User: The site on Syntaxin-72 is mostly helical, with greasy side chains lying among charged ones. How does a minibinder cover the former without leaving the latter short of partners?
The target: MTVIDILTRVDAICQKYDKYDVDKLNGANVAGDDPFARLYASVDADINQCVDKAETAKQEKNRAAVVALNAEIRRTKAKLLEEDLPKLQRLAVKKVAALVPALPPLSYR
The starting binder: LSLRSMRKLVLKIVKLFAIGKDDDVAAVVGDDDDDDTIRRIASSLEKSGDAESLVTALSGFADVFEAFGKAAAANN

The two are predicted to dock like this:
């Protein structure tokens, strides 16, 4: 499986299911404290910071500073793969499980 | 949370990993990527040989995207 295959698949999923009101279902289960949304925002911010670091590294004449910036980017990439993406996936699985319940919600008891 | 926002994040992650692999990736971090640009970025990342861990992580995330879509369809 390639990066192109992943991108093609994600596009196809969006095209097939985007017409359904997924956000409305999620909103009913959240009282304004959504761990998935917070981690998503944190990851998005980390990516933006890495883009800024890459731009800064292009303009930087001090080689030690360039090495430091690239090391920071590499560290963020590793954290994303090893920690953030697995956590986003686990949080998303919990949201899907709430949409297809096998048992009644305990909150009614 | 929407399927479009999840797709957007996947695209940003792919671009992040392609920094330094493709000459103009840093200039295309925004939302305005065309299909040819995205395919070129993906090809550059594949040729670098560093894509395996990224593909594994994103494949698991894409599985959850699909489960979200199916669950929404079943509840509509």
């Amino acid at each position: 499986m390639t990066v192109i295959d992943i991108l093609t698949r994600v596009d196809a999923i969006c095209q097939k299911y985007d017409k359904y009101d997924v956000d409305k279902l999620n909103g009913a289960n959240v009282a304004g404290d959504d761990p998935f949304a917070r981690l998503y925002a944190s990851v998005d911010a980390d990516i933006n910071q890495c883009v800024d670091k890459a731009e800064t590294a292009k303009q930087e004449k001090n080689r030690a500073a360039v090495v430091a910036l690239n090391a920071e980017i590499r560290r963020t990439k590793a954290k994303l793969l090893e920690e953030d993406l697995p956590k986003l996936q686990r949080l998303a699985v919990k949201k899907v499980a709430a949409l297809v319940p096998a048992l009644p919600p305990l909150s009614y008891r | 949370l929407s399927l479009r926002s999840m797709r957007k994040l996947v695209l940003k992650i792919v671009k992040l990993f392609a920094i330094g692999k493709d000459d103009d990736v840093a200039a295309v971090v925004g939302d305005d990527d065309d299909d040819d640009t995205i395919r070129r970025i993906a090809s550059s990342l594949e040729k670098s040989g560093d894509a395996e861990s990224l593909v594994t992580a994103l494949s698991g995330f894409a599985d959850v995207f699909e489960a979200f879509g199916k669950a929404a369809a079943a509840n509509n």

Advisor: It has to match shape and charge together. The starting design, our first baseline, lays helices 1 and 3 along the target, with helix 2 touching near the target's N-terminus. The structures and binding effects here are a prediction model's presumably reasonable guesses, and none is measured.

User: Binder S43, in helix 2, only grazes target I4. With S43→N, would you call the predicted binder stronger or weaker?

Advisor: Neither; it is predicted to be comparable. Asparagine also just brushes I4, so one peripheral polar group seems as serviceable as the other. The baseline stays.

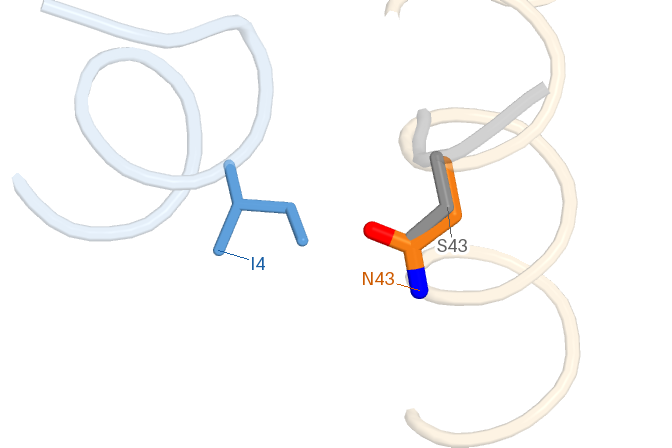
S43→N beside target I4, with the old side chain gray, the new one orange and target residues blue. Throughout, dashed lines are the polar contacts of just the one model drawn; a bond that most other predictions lack is treated as absent in the text.

User: Binder L9 in helix 1 rests on target Y40, and F68 in helix 3 on target V96 and L99. Does L9→I/F68→L bind less or more avidly in the model?

Advisor: About equally avidly, as modelled. I9 adds target V43 and D44, while L68 keeps V96 and trades L99 for V22. Both stay hydrophobic and may simply redistribute the packing. Neither is kept.

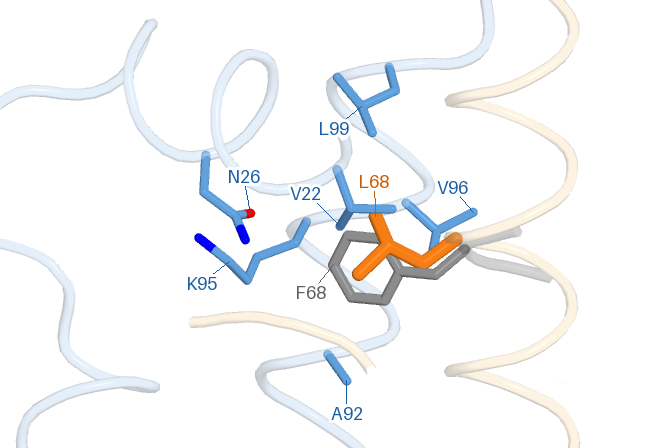
F68→L with target V22, V96 and L99.

User: Binder V64 in helix 3 lies against target Q89, A92 and V93. Is V64→I a predicted upgrade or downgrade?

Advisor: A sideways move in the prediction, so valine stays. Isoleucine meets the same residues, and its extra carbon apparently finds little more to cover.

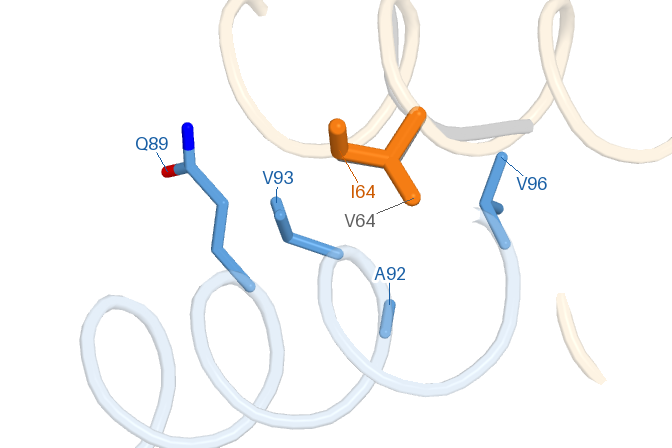
V64→I with target Q89, A92 and V93.

User: Binder A67, also in helix 3, hardly reaches target V96. Is A67→F predicted to make the binder stick better?

Advisor: No, predicted binding stays roughly where it is. The ring settles on V96, but binder F68 and N75 lose their contacts with target L99, which may cancel the gain. The baseline holds.

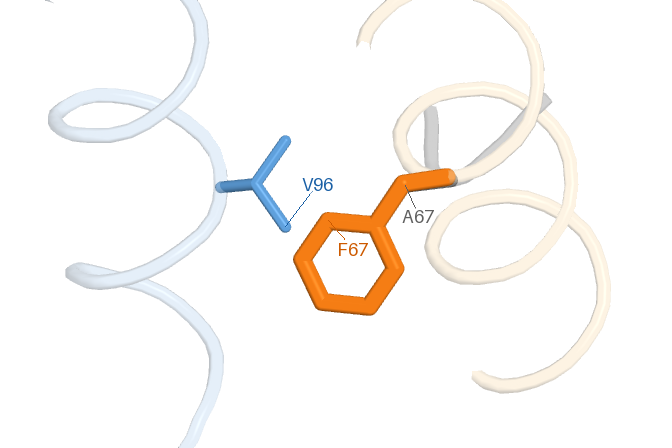
A67→F beside target V96.

User: Back to binder F68, against target V96 and L99. If we introduce F68→M, should we expect improvement?

Advisor: No, expect no meaningful change. Methionine touches target L25 and V96, and binder N75 loses its hydrogen bond to the target L99 backbone. Together with the leucine mutant, this suggests that an aromatic ring is optional here. F68 stays.

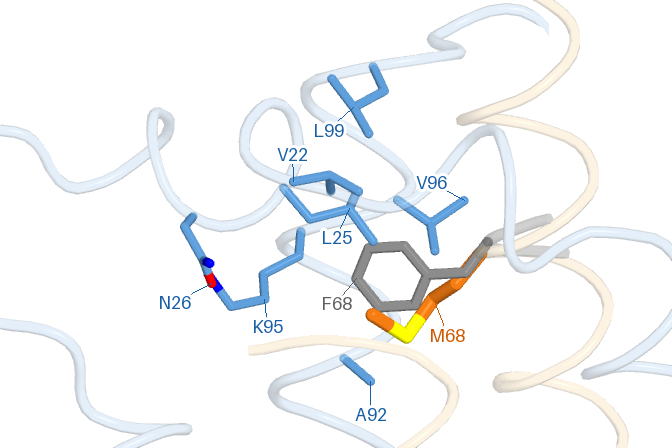
F68→M with target L25, V96 and L99.

User: In helix 1, binder L3 touches target Y17, and L9 touches target Y40. Does L3→V/L9→Y improve predicted binding?

Advisor: No, it is predicted to be roughly neutral. V3 on the binder meets target C14, Y17 and D18. Y9 hydrogen-bonds to the target Y40 backbone and lies against Y40, V43, D44 and L88. However, binder S5, I13 and V14 each lose packing, perhaps offsetting this. Neither change is adopted.

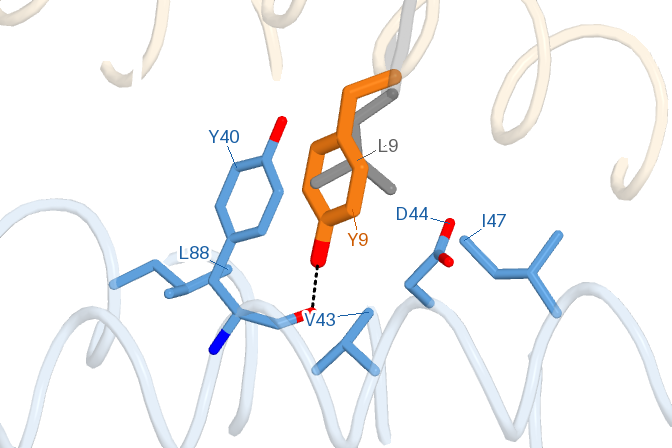
L9→Y with target Y40, V43, D44 and L88.

User: Binder L1, in the N-terminal loop, contacts target F36 and K95, while F65 in helix 3 contacts target V10. Would L1→P/F65→M give a stronger or weaker binder in the model?

Advisor: Stronger, by prediction, and this mutant becomes the baseline. P1 nestles against target N26, F36 and Y40, with a backbone hydrogen bond to N26, and M65 still meets target V10. Binder S2 and L3 pick up target D23 and V22, though some helix 1 packing is lost. Proline may seat the terminus better, or flexible methionine may ease the fit of helix 3; the pair doesn't tell us which.

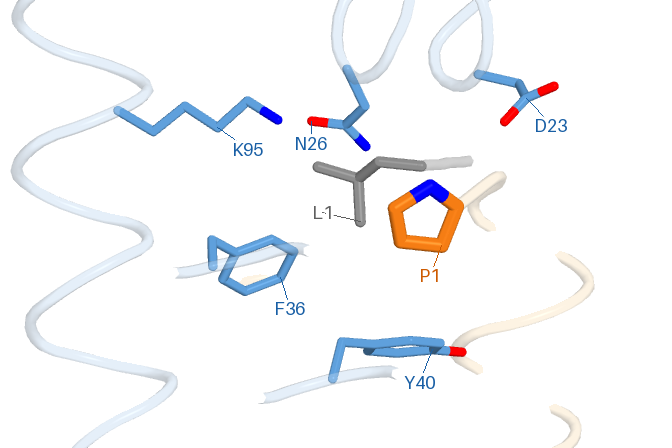
L1→P with target N26, F36, Y40 and K95.

User: Binder R7 in helix 1 forms a salt bridge with target D11 and leans on target V10 and C14. Is R7→K expected to bind less or more avidly?

Advisor: Equally avidly, in the prediction. Lysine preserves all these contacts, probably because it too offers a greasy stem with a positive tip. Arginine stays.

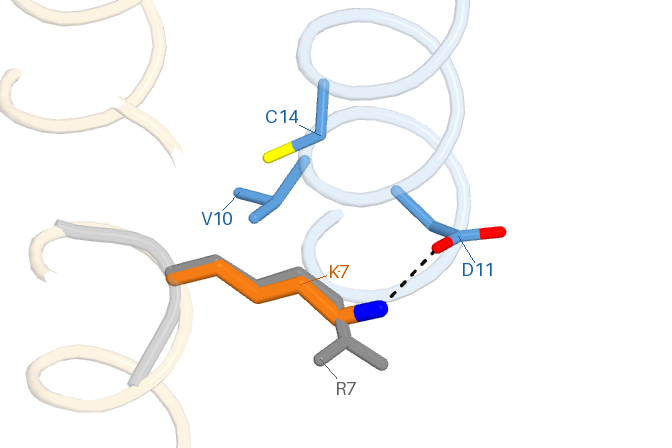
R7→K with target V10, D11 and C14.

User: Binder K12 in helix 1 has a salt bridge to target D44, a hydrogen bond to N48 and packing against I47. Is K12→Y a computed upgrade or downgrade?

Advisor: Neither; it computes as a sideways move and isn't kept. Tyrosine gives up both polar links and lies against I47 and N48. Its ring may compensate, or those links may be worth little in competition with water.

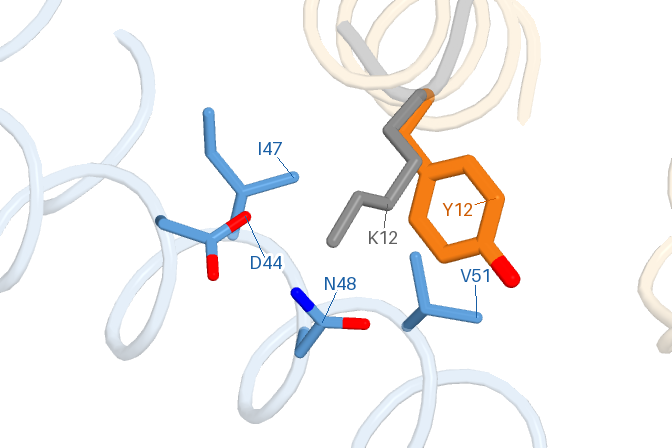
K12→Y with target D44, I47 and N48.

User: Binder F17, at the end of helix 1, presses against target K77 and L81. Does F17→M make the modelled binder stick better?

Advisor: Yes, it improves predicted binding, and M17 joins the baseline. It retains both partners and adds a backbone hydrogen bond to K77. Binder L9, I19 and L54 also gain target V43, V51 and V3, respectively. A slim, flexible chain plausibly lets the surrounding helices settle better than a rigid ring does.

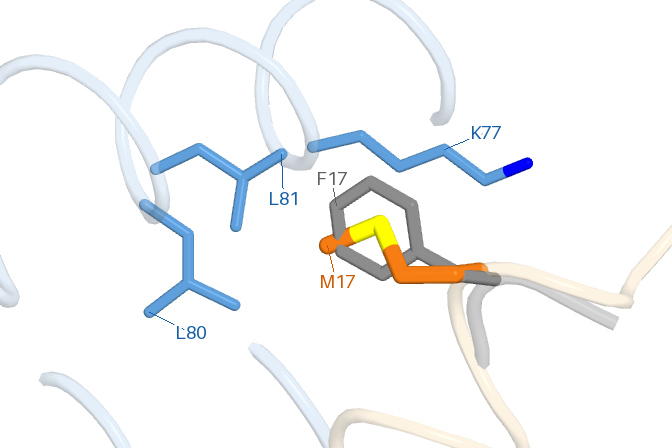
F17→M with target K77, L80 and L81.

User: On this baseline, binder R7 still meets target V10, D11 and C14. Should we expect R7→K to help now?

Advisor: No, expect essentially the same binding. Lysine again holds the salt bridge and the packing, which suggests that either cation serves. R7 remains.

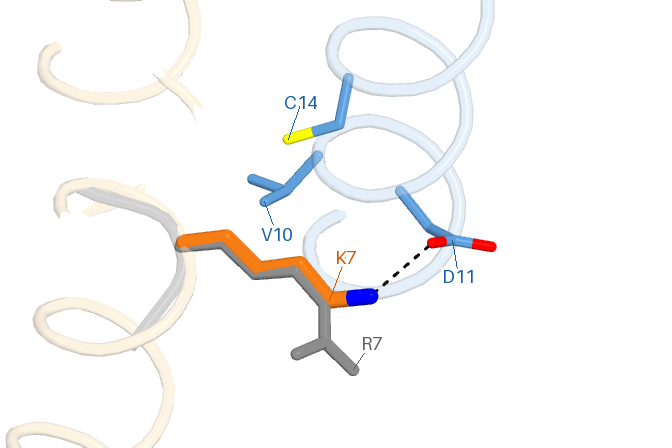
R7→K with target V10, D11 and C14.

User: Binder S53 in helix 3 merely skims target L81. Does S53→K improve binding in the model?

Advisor: No, the modelled effect is about neutral, and serine stays. Lysine reaches target E82 for a salt bridge, but such a pair at the rim may barely repay the water and freedom it gives up.

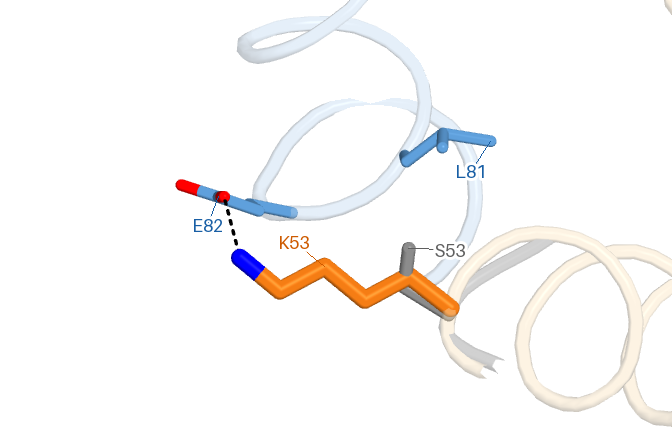
S53→K with target L81 and E82.

User: Binder P1 contacts target N26, F36 and Y40, and binder S43 grazes target I4. Would you predict a stronger or weaker binder from P1→F/S43→A?

Advisor: Weaker, in the prediction, so both are dropped. F1 spreads over target L25, F36, A37, Y40 and K95 and keeps the N26 hydrogen bond, while A43 hardly touches I4. Yet binder S2, M6 and L9 lose packing on target D23, F36 and V43. The bulky ring may displace the start of helix 1, although alanine's share is not isolated.

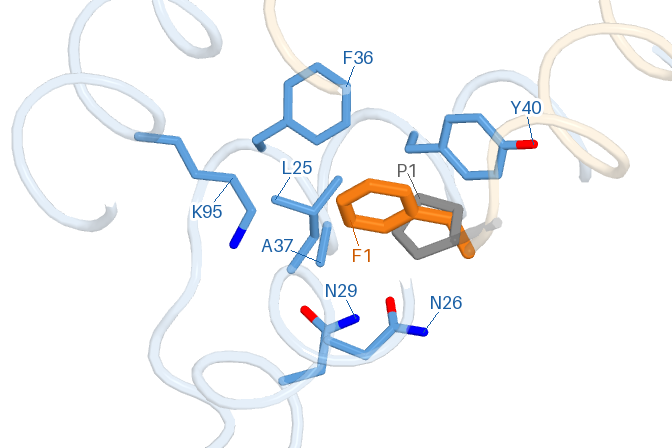
P1→F with target L25, N26, F36, Y40 and K95.

User: Binder A71 in helix 3 sits just short of target L25, V96 and V100. Is A71→L modelled to bind less or more avidly?

Advisor: With much the same modelled avidity. Leucine reaches target L25, V96 and L99, a chemically sensible match, and the contacts don't explain why it brings no benefit. Alanine stays.

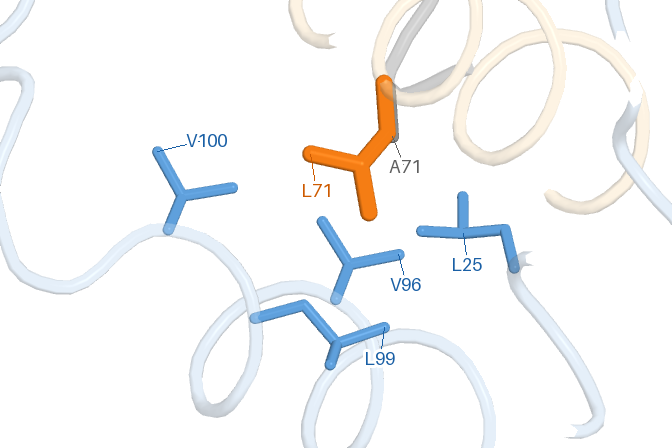
A71→L with target L25, V96 and L99.

User: Binder P1 has its ring against target N26, F36 and Y40. Is P1→G a predicted upgrade or downgrade?

Advisor: Neither; the prediction is about level, and proline stays. Glycine only brushes N26, so proline's packing and rigidity appear dispensable on this baseline. That cautions against crediting proline alone for the earlier gain from L1→P/F65→M.

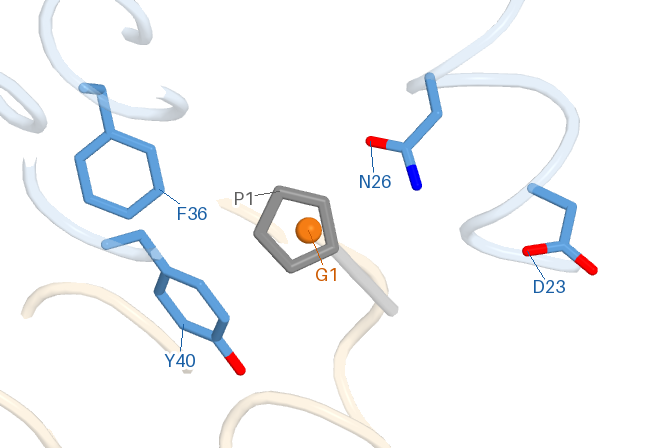
P1→G with target N26, F36 and Y40.

User: Binder L3 now touches target V22, and A42 in helix 2 rests on target V3 and I4. Is L3→F/A42→P expected to stick better?

Advisor: No, it makes predicted binding worse, and the baseline stands. F3 covers target C14, Y17 and V22, but P42 has no lasting target contact, and binder P1, S2 and M6 each lose packing. Proline lacks the amide hydrogen a helix needs and may distort helix 2, while the ring may crowd the binder's N-terminus. Either could be responsible.

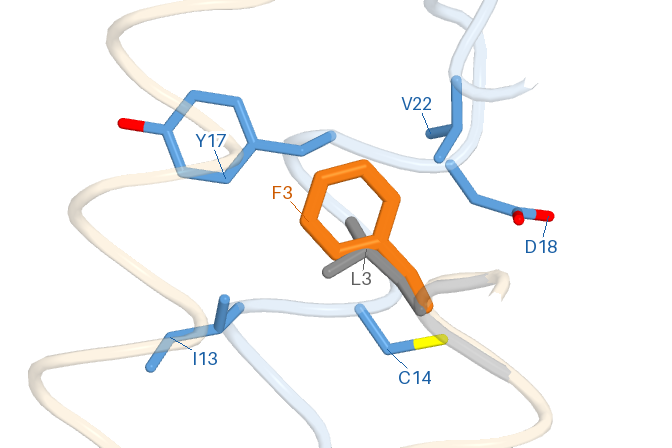
L3→F with target C14, Y17 and V22.

User: In helix 3, binder A51 grazes target V3, and K70 lies on target Y17. If we introduce A51→Q/K70→R, should we expect improvement?

Advisor: No, expect no real difference. Q51 only skims target T2 and V3. R70 keeps Y17, adds target L106 and hydrogen-bonds to the target P104 backbone. That tail may be too mobile to offer much, and hydrogen bonds elsewhere are both gained and lost. Neither change carries forward.

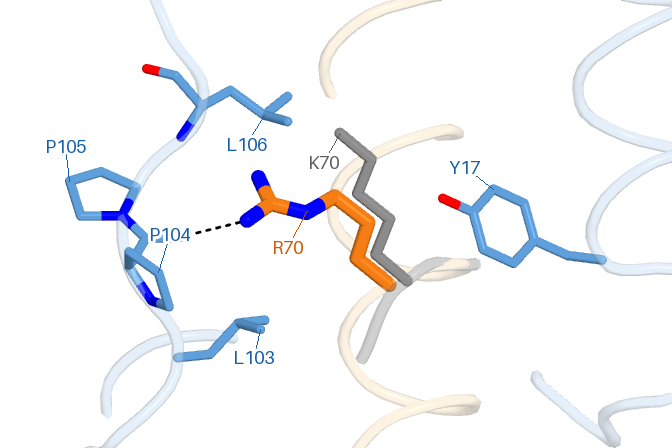
K70→R with target Y17, P104 and L106.

User: Binder A71 still barely reaches target L25, V96 and V100. Does A71→V improve computed binding?

Advisor: No, it computes as roughly neutral. Like leucine, valine contacts target L25, V96 and L99, so this spot seems to accept extra hydrophobic bulk without rewarding it. A71 remains.

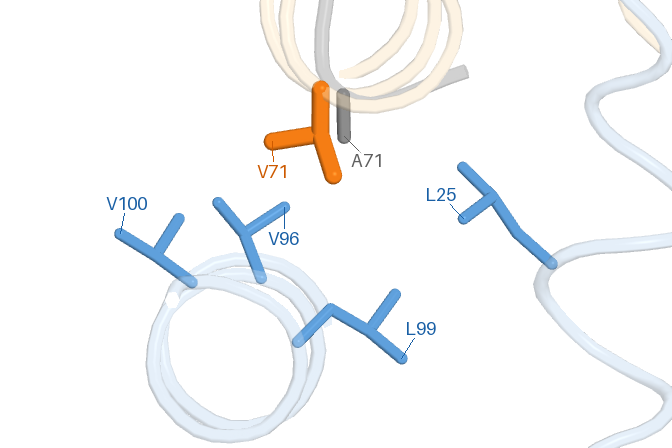
A71→V with target L25, V96 and L99.

User: In helix 1, binder K12 engages target D44, I47 and N48, and V14 touches target V3. Would K12→H/V14→W be predicted stronger or weaker?

Advisor: Much weaker, by prediction, and it is discarded. H12 loses the salt bridge and hydrogen bond, scarcely touching I47 and N48. W14 meets target V3 and L7, but binder A42 and E46 lose their packing and hydrogen bond, respectively, to V3. Since K12→Y tolerates losing the same polar links, tryptophan wedging helix 2 away is a plausible cause. Histidine also lacks tyrosine's packing, however, so it may contribute.

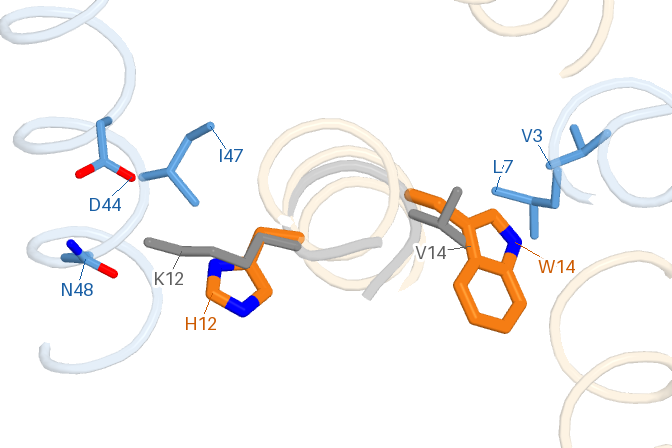
K12→H/V14→W with target V3, L7, D44, I47 and N48.

User: Which design comes out best?

Advisor: The one carrying L1→P/F17→M/F65→M. It is predicted to bind far better than the start, with a confidently modelled interface.
Its sequence: PSLRSMRKLVLKIVKLMAIGKDDDVAAVVGDDDDDDTIRRIASSLEKSGDAESLVTALSGFADVMEAFGKAAAANN

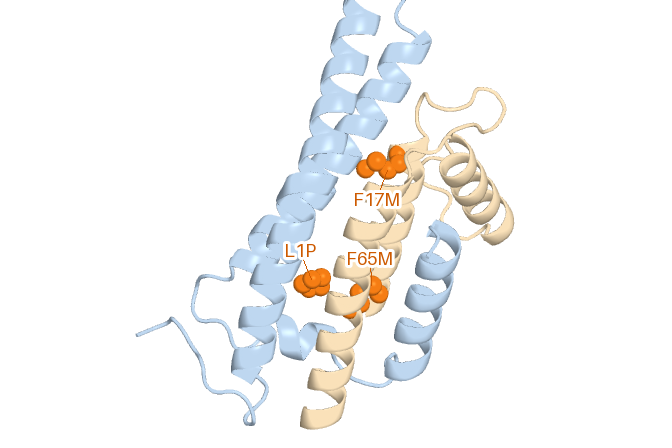
The final complex, with the target pale blue, the binder pale orange and side chains that differ from the start as orange spheres.

User: What does this target want from a binder?

Advisor: The predictions favor a hydrophobic core of well-fitting side chains. Binder M6, L9 and F61 gather around target Y40, I13 and L16 cover target L85 and I47, and V64 and F68 lie on target A92. Binder V14, A42 and V55 surround target V3. The clearest single preference is flexible methionine at binder position 17, against target K77 and L81. Proline at 1 and methionine at 65 are favored as a pair, though glycine serves about as well at 1.

Around that core, the modelled binder sets R4, R7, R39 and K12 against target D18, D11 and D44, and D63 and E66 against target R9. Binder position 7 accepts either arginine or lysine, 12 accepts tyrosine, and 68 accepts hydrophobic chains without a ring.

The predictions give little reason to add bulk at binder 64, 67 or 71, or a salt bridge from 53. They argue against large rings at 1, 3 or 14, proline at 42 and histidine at 12, with the caveat that each appears only in a double mutant. Overall, they favor side chains that fit while leaving their neighbors' contacts intact.